# Side-chain replacements in a minibinder against Listeria chorismate mutase

Target, Listeria chorismate mutase (possibly a single domain): METIKEYRKLINEIDFKLIRNIKARNLIVQSIGKIKSDKKINIMQEDRISELMNERKEIARKMQIDQEFIEDIFKLIVSQSCRLEEDIFKAEVNNK

Starting binder, 63 residues: SIEEQIADVKLAIAYLEELLQGPEEPKKQFSMYLGGDFPDEYIQAVIDSLQEKLEALEEELAQ

## The site

The site was largely helical. Target Ala24, Leu27, Ile28, Ile32 and Ile35 formed a hydrophobic strip, bordered by polar residues including Arg20, Asn21, Ser31 and Lys39. Binder helix 1 covered the Arg20 end, helix 2 lay against Ile32, and helix 3 ran from Leu27 to Lys39.

All structures and binding effects were predicted by computation, with no experimental measurement. Each design introduced replacements into the reference, meaning the leading binder at that point, and was compared with it. The starting binder was the first reference.

## Helix 1 and its neighbours

Design 1, A7K/D8N/L11S/L34M, underperformed the reference in silico by a wide margin and could not be placed reliably on the target. In helix 1, binder Asp8 had formed a salt bridge with target Arg20, while Leu11 rested against target Arg20 and Ala24. Asparagine lacks the charge and serine the hydrophobic bulk, so either loss may have contributed.

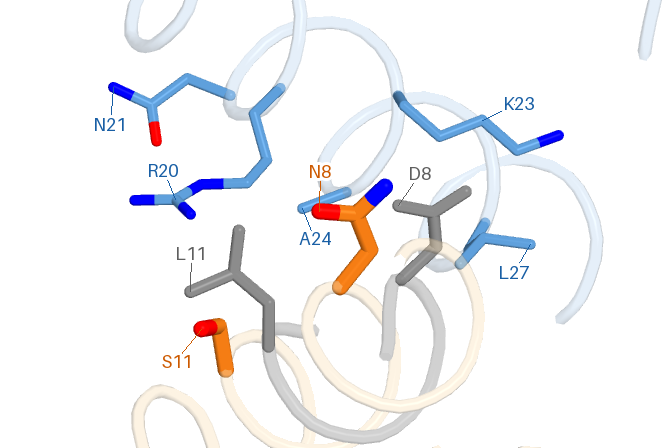
D8N and L11S near target Arg20, Lys23 and Ala24, with old side chains in gray, new ones in orange and target residues in blue. These views use one predicted model apiece and draw its polar contacts as dashes; the discussion ignores those that don't recur across predictions.

E4R/Y15L/Q29S/L50F (design 2) also underperformed heavily, leaving the binding mode uncertain. Leucine could not reproduce the hydrogen bond from binder Tyr15 to target Asn21. In helix 3, a rigid phenylalanine may have fitted poorly where Leu50 had met target Leu27 and Ser31.

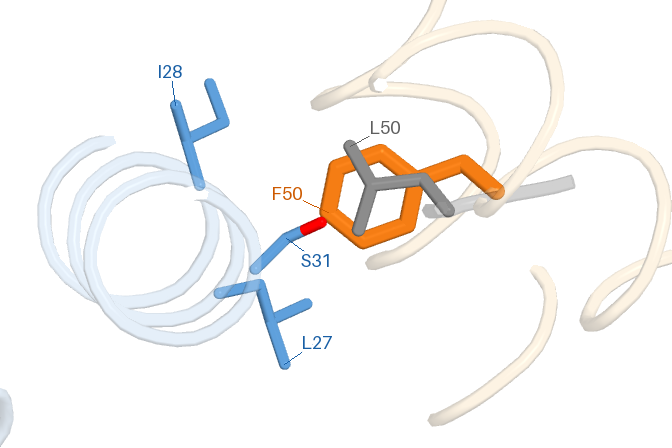
L50F beside target Leu27, Ile28 and Ser31.

With A12T/Q29R/Y42H/A45M, design 3 underperformed. Binder Thr12 kept alanine's contacts with target Ala24, Leu27 and Ile28, Arg29 gained a salt bridge to target Glu55, and Met45 reached target Ile35 and Lys39. However, His42 lost tyrosine's hold on those last two residues, and binder Leu11 and Lys53 lost their packing. The branched threonine may have displaced helix 1, outweighing the gains.

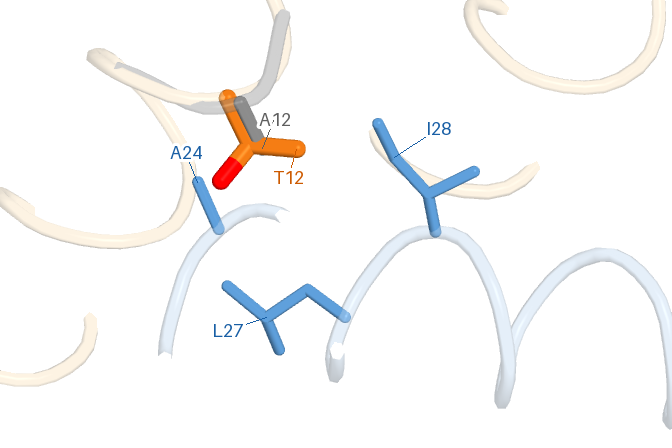
A12T against target Ala24, Leu27 and Ile28.

## Helix 2 and the flanking helices

Design 4 carried L11Q/L34I and underperformed markedly in silico, with no dependable pose. Glutamine put a polar amide where binder Leu11 had covered target Ala24 and the aliphatic part of Arg20. Isoleucine preserved the hydrophobicity of Leu34, a helix 2 residue touching target Ile32, but its branching near the backbone suits helices less well.

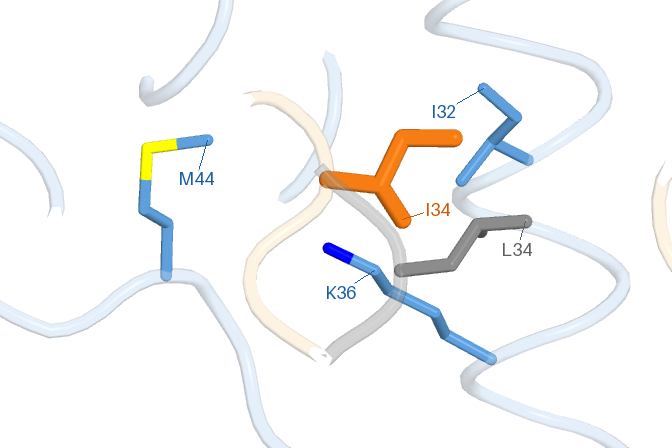
L34I near target Ile32, Lys36 and Met44.

V9A/L34R (design 5) underperformed, and its placement was likewise unresolved. Binder Val9 in helix 1 had only grazed target Leu27, and alanine offered still less surface. Arginine at position 34 replaced a hydrophobic partner of target Ile32 with a positive charge, possibly unwelcome near the target's lysines.

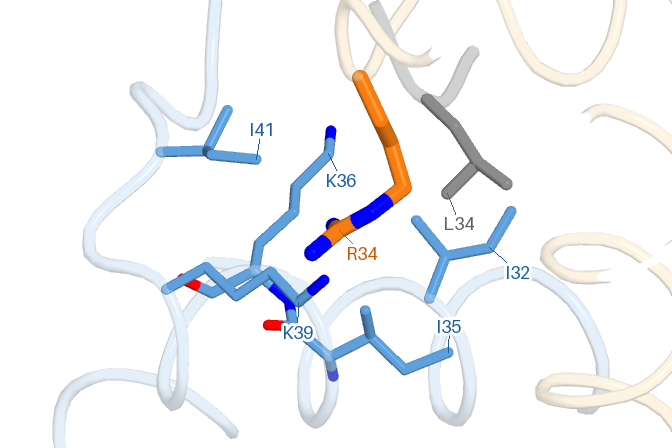
L34R among target Ile32, Ile35, Lys36, Lys39 and Ile41.

A large drop followed Q29P/L34F/K53I/A56R, as design 6 underperformed without settling into a credible complex. Proline may have distorted helix 2, and phenylalanine changed the shape presented to target Ile32. Binder Lys53, which had lain against target Leu27, was replaced too, so no single cause could be assigned.

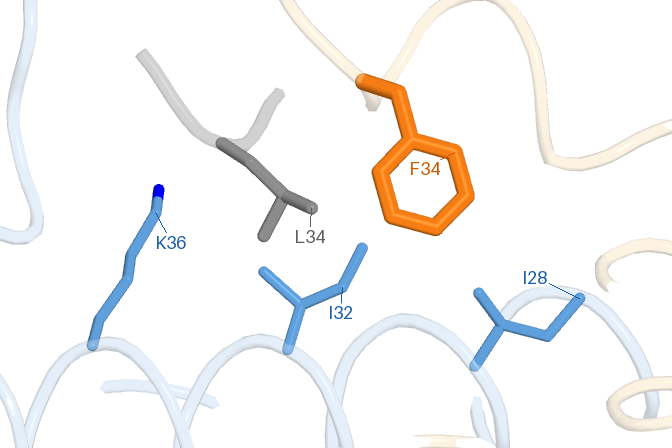
L34F near target Ile28, Ile32 and Lys36, with the variant overlaid on the reference pose.

Design 7, E4Q/D8Y/F30W/L50V, substantially underperformed and gave no trustworthy pose. Tyrosine removed the charge that had paired binder Asp8 with target Arg20. Tryptophan enlarged binder Phe30, which had sat against target Ile28 and Ile32, while valine shortened the reach of Leu50 toward target Leu27. Any of these could have spoiled the fit.

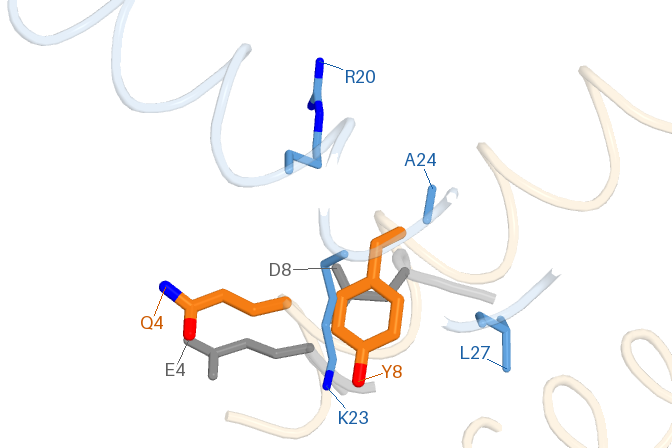
D8Y and E4Q near target Arg20, Lys23, Ala24 and Leu27.

## The hydrophobic strip from Leu27 to Ile35

V9F/A45M (design 8) outperformed the reference in silico. Binder Phe9 packed against target Leu27, and Met45 in helix 3 against target Ile35 and Lys39, where valine and alanine had made only glancing contact. Binder Tyr15 added packing with target Asn21, although Lys53 left target Leu27. The larger side chains probably buried more hydrophobic surface, but their contributions were not separated. Both were carried forward in the new reference.

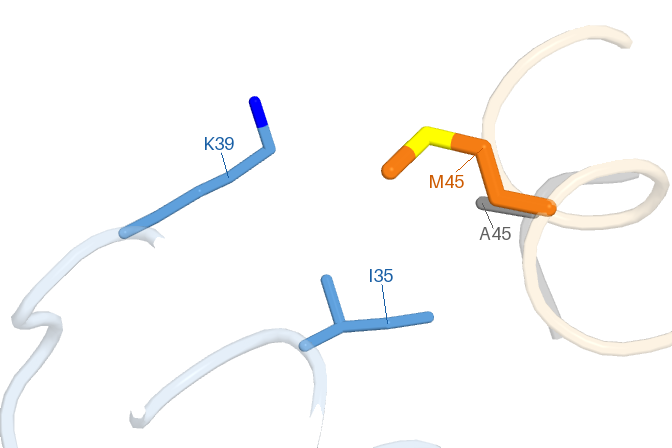
A45M beside target Ile35 and Lys39.

Design 9 combined A12R/L16F/M45K/L50Y and underperformed severely, with no reliable placement. Binder Ala12 had nestled among target Ala24, Leu27 and Ile28, a setting probably too tight and nonpolar for arginine. The aromatic replacements added bulk beside target Leu27 and Ile28, and Lys45 put a positive charge near target Lys39.

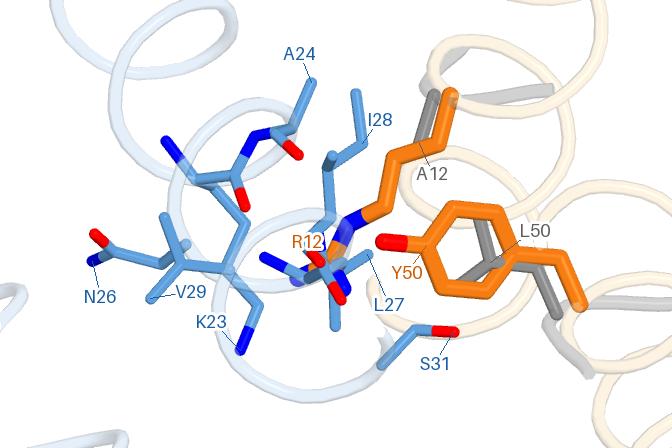
A12R and L50Y near target Ala24, Leu27, Ile28 and Ser31, with the variant overlaid on the reference pose.

Y15L/M45A (design 10) underperformed by a wide margin. Binder Leu15 lost the hydrogen bond to target Asn21 and only skimmed Asn21 and Ala24, while Ala45 kept just a faint contact with target Ile35. Both ends of the interface thus loosened, suggesting that these positions needed sufficient reach.

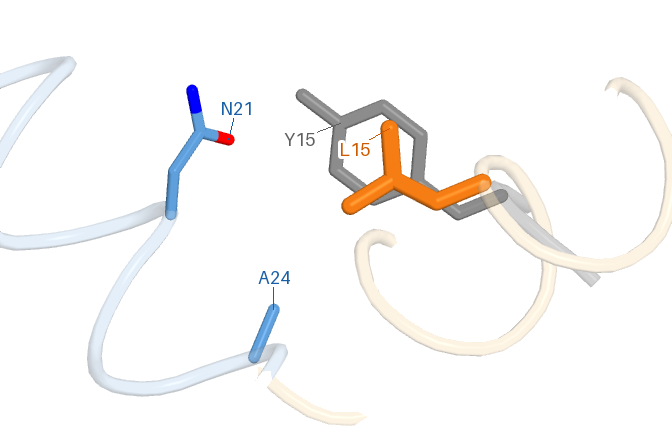
Y15L opposite target Asn21 and Ala24.

With F9W/L11I/A12E/M45T, design 11 greatly underperformed in silico, and its position on the target was uncertain. Glutamate introduced a charge into the nonpolar surroundings of binder Ala12, a plausible liability. Its helix 1 neighbours at positions 9 and 11 changed shape as well, and threonine was probably too short to span target Ile35 and Lys39.

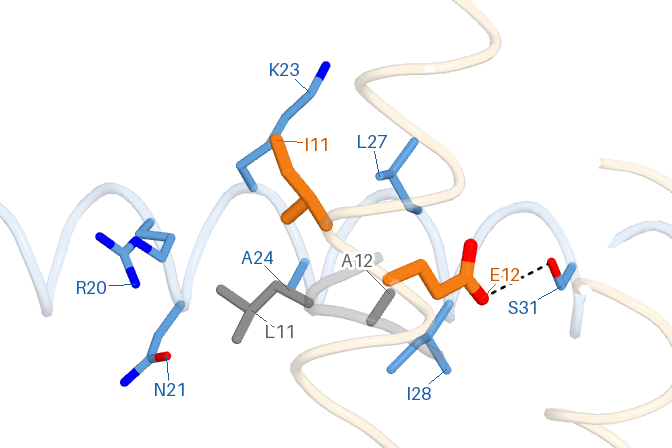
A12E and L11I near target Arg20, Ala24, Leu27 and Ile28.

## Helices 2 and 3 and the connecting loop

Design 12, M32E/V46N, underperformed. Binder Met32 had packed against target Arg48, but glutamate made no persistent contact despite its complementary charge. Asn46 gained backbone and side-chain hydrogen bonding to target Ser31, where valine had lightly touched Ser31, Ile28, Ile32 and Ile35. The new bonds may not have repaid the cost of placing an amide among isoleucines.

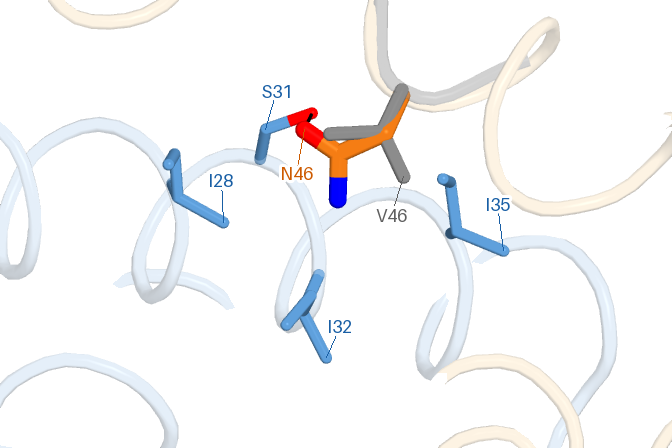
V46N among target Ile28, Ser31, Ile32 and Ile35.

E4Q/Q29M/L34T/L50K (design 13) underperformed sharply and yielded no convincing complex. In this reference, binder Gln29 had hydrogen-bonded to target Glu55 and Leu34 had rested on target Ile35. Methionine could not supply that bond, threonine offered less hydrophobic surface, and Lys50 brought a charge toward target Leu27.

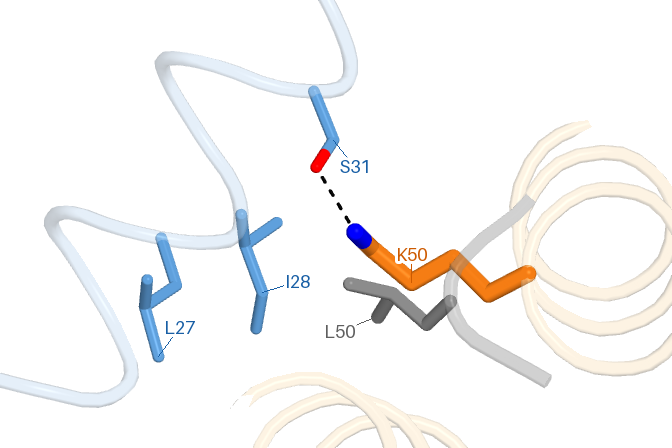
L50K beside target Leu27, Ile28 and Ser31.

Design 14, Y15L/F30M/Y33W/M45L, underperformed considerably and bound in a shifted pose in the model. Binder Trp33 lay against target Arg25 and Leu52 instead of Ile32, and Met30 lost phenylalanine's contacts with target Ile28 and Ile32. Leu15 again lacked the bond to target Asn21, and Leu45 only brushed target Ile35 and Lys39. New packing between binder Val46 and target Ile32 apparently could not compensate.

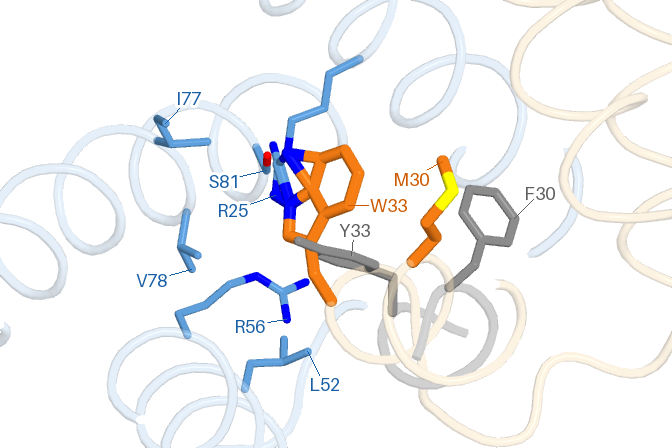
Y33W and F30M near target Arg25, Leu52 and Arg56, with the reference binder overlaid on the new pose.

E4R/Y15F/Y33F/M45E (design 15) underperformed in silico. Binder Phe15 kept the ring's packing but not the hydrogen bond to target Asn21, and Phe33 moved from target Ile32 to Arg25 and Leu52. Glu45 exchanged methionine's packing for a salt bridge with target Lys39, Arg4 made no lasting contact, and binder Ala12 lost target Leu27. The new charge pair seemed insufficient to offset these losses.

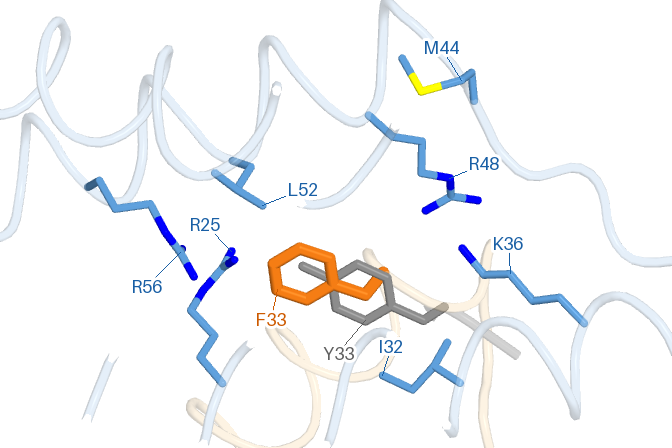
Y33F near target Arg25, Ile32 and Leu52.

Design 16 introduced Y33I/G35D/Y42D/S49D and outperformed the reference in silico. Binder Ile33 maintained contact with target Ile32, and Asp35 in the loop reached target Ile41, which glycine had not engaged. In helix 3, Asp49 preserved serine's hydrogen bond to target Ser31, while Asp42 gave up a marginal contact with target Lys39. The added negative charge may have complemented this lysine-rich surface, although no replacement was tested alone. All four passed into the new reference.

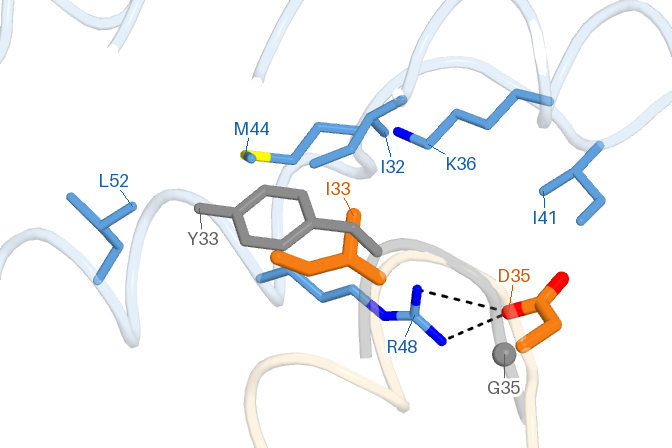
Y33I and G35D near target Ile32, Lys36, Ile41 and Arg48.

With Q29L/M45F, design 17 underperformed by a large margin. Binder Leu29, like glutamine in this reference, scarcely met target Glu55, and Phe45 kept target Ile35 but lost Lys39. Binder Leu34 gained target Ile32, and Asp49 formed a salt bridge with target Lys34, which also came close to the like-charged binder Lys53. These mixed changes did not readily explain so large a decline.

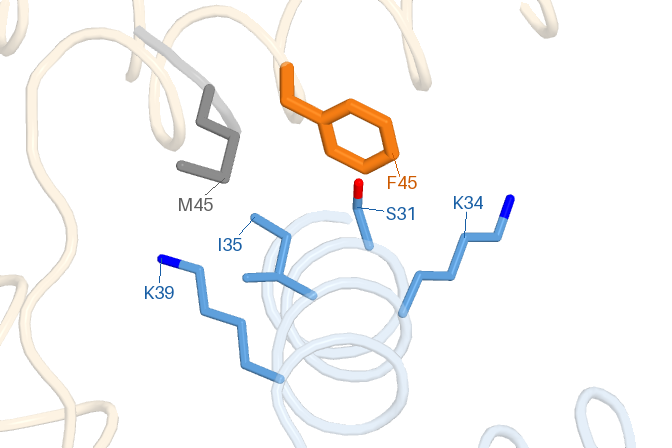
M45F near target Lys34, Ile35 and Lys39.

## The surface around Arg20 and Ala24

A7V/A12Y/Y15F/M32S (design 18) strongly underperformed, with no well-defined pose. Tyrosine was probably too large for the space binder Ala12 had occupied, and Phe15 lacked the hydroxyl for target Asn21. Binder Ala7 and Met32 had formed backbone hydrogen bonds with target Arg20 and Arg48, respectively, so the effects of replacing their side chains were harder to infer.

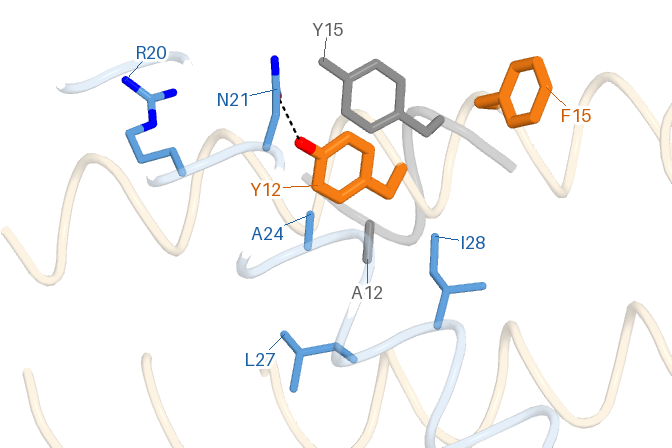
A12Y and Y15F against target Asn21, Ala24, Leu27 and Ile28.

Design 19, A7E/L11N/L34S/M45L, underperformed in silico. Binder Glu7 lost the backbone bond to target Arg20 without forming a salt bridge, and Asn11 retained only weak contacts around target Ala24. Ser34 disengaged from target Ile35, and Leu45 from target Lys39. Binder Tyr15, Ile33 and Asp35 also lost packing, consistent with a general loosening of the interface.

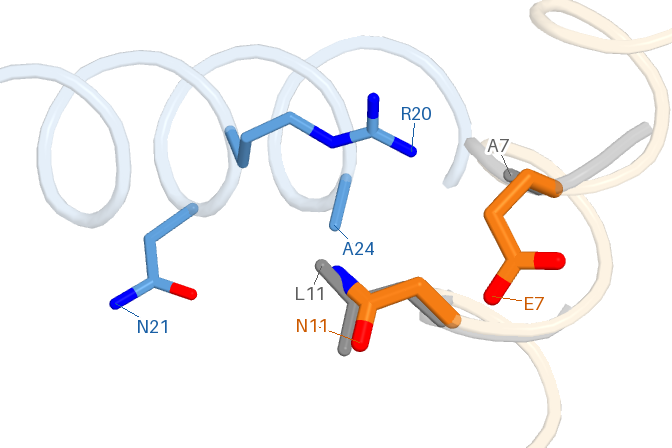
L11N and A7E near target Arg20, Asn21 and Ala24.

## The assembled interface

Design 16 was the best overall. It carried V9F/Y33I/G35D/Y42D/A45M/S49D relative to the starting binder, far outperformed it in silico, and had a confidently predicted interface.

Final binder: SIEEQIADFKLAIAYLEELLQGPEEPKKQFSMILDGDFPDEDIQMVIDDLQEKLEALEEELAQ

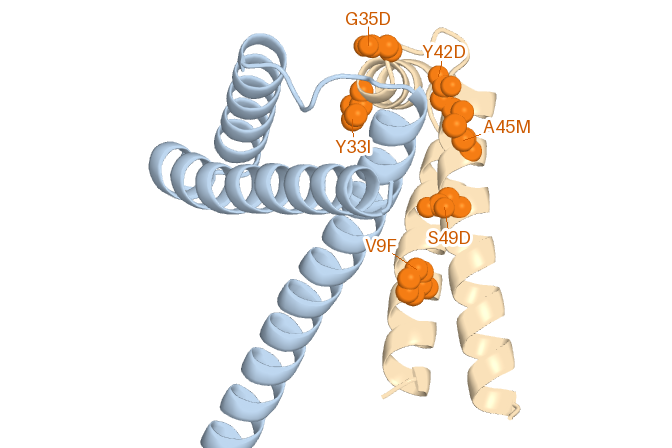
The whole final complex, with the target in pale blue, the binder in pale orange and side chains that differ from the start as orange spheres.

Because replacements were always combined, preferences at individual positions remained inferences. The predictions favored continuous nonpolar coverage of the target's strip. On the binder, this meant a small Ala12, hydrophobic Phe9, Leu11, Leu16 and Leu50 around target Ala24, Leu27 and Ile28, and Phe30, Ile33 and Leu34 over target Ile32 and Ile35. A long, flexible Met45 spanned target Ile35 and Lys39.

At the margins, the favored pairings were binder Asp8 with target Arg20, the Tyr15 hydroxyl with target Asn21, and Asp49 with target Ser31. Binder Asp35 lay against target Ile41, and the backbone at binder positions 7 and 32 bonded to target Arg20 and Arg48.

The predictions disfavored designs that enlarged binder position 12, made position 11 polar, removed the Tyr15 hydroxyl, or replaced Leu34, Leu50 or Met45. They favored acidic side chains at the rim, but not a new salt bridge or hydrogen bond obtained at the expense of hydrophobic packing.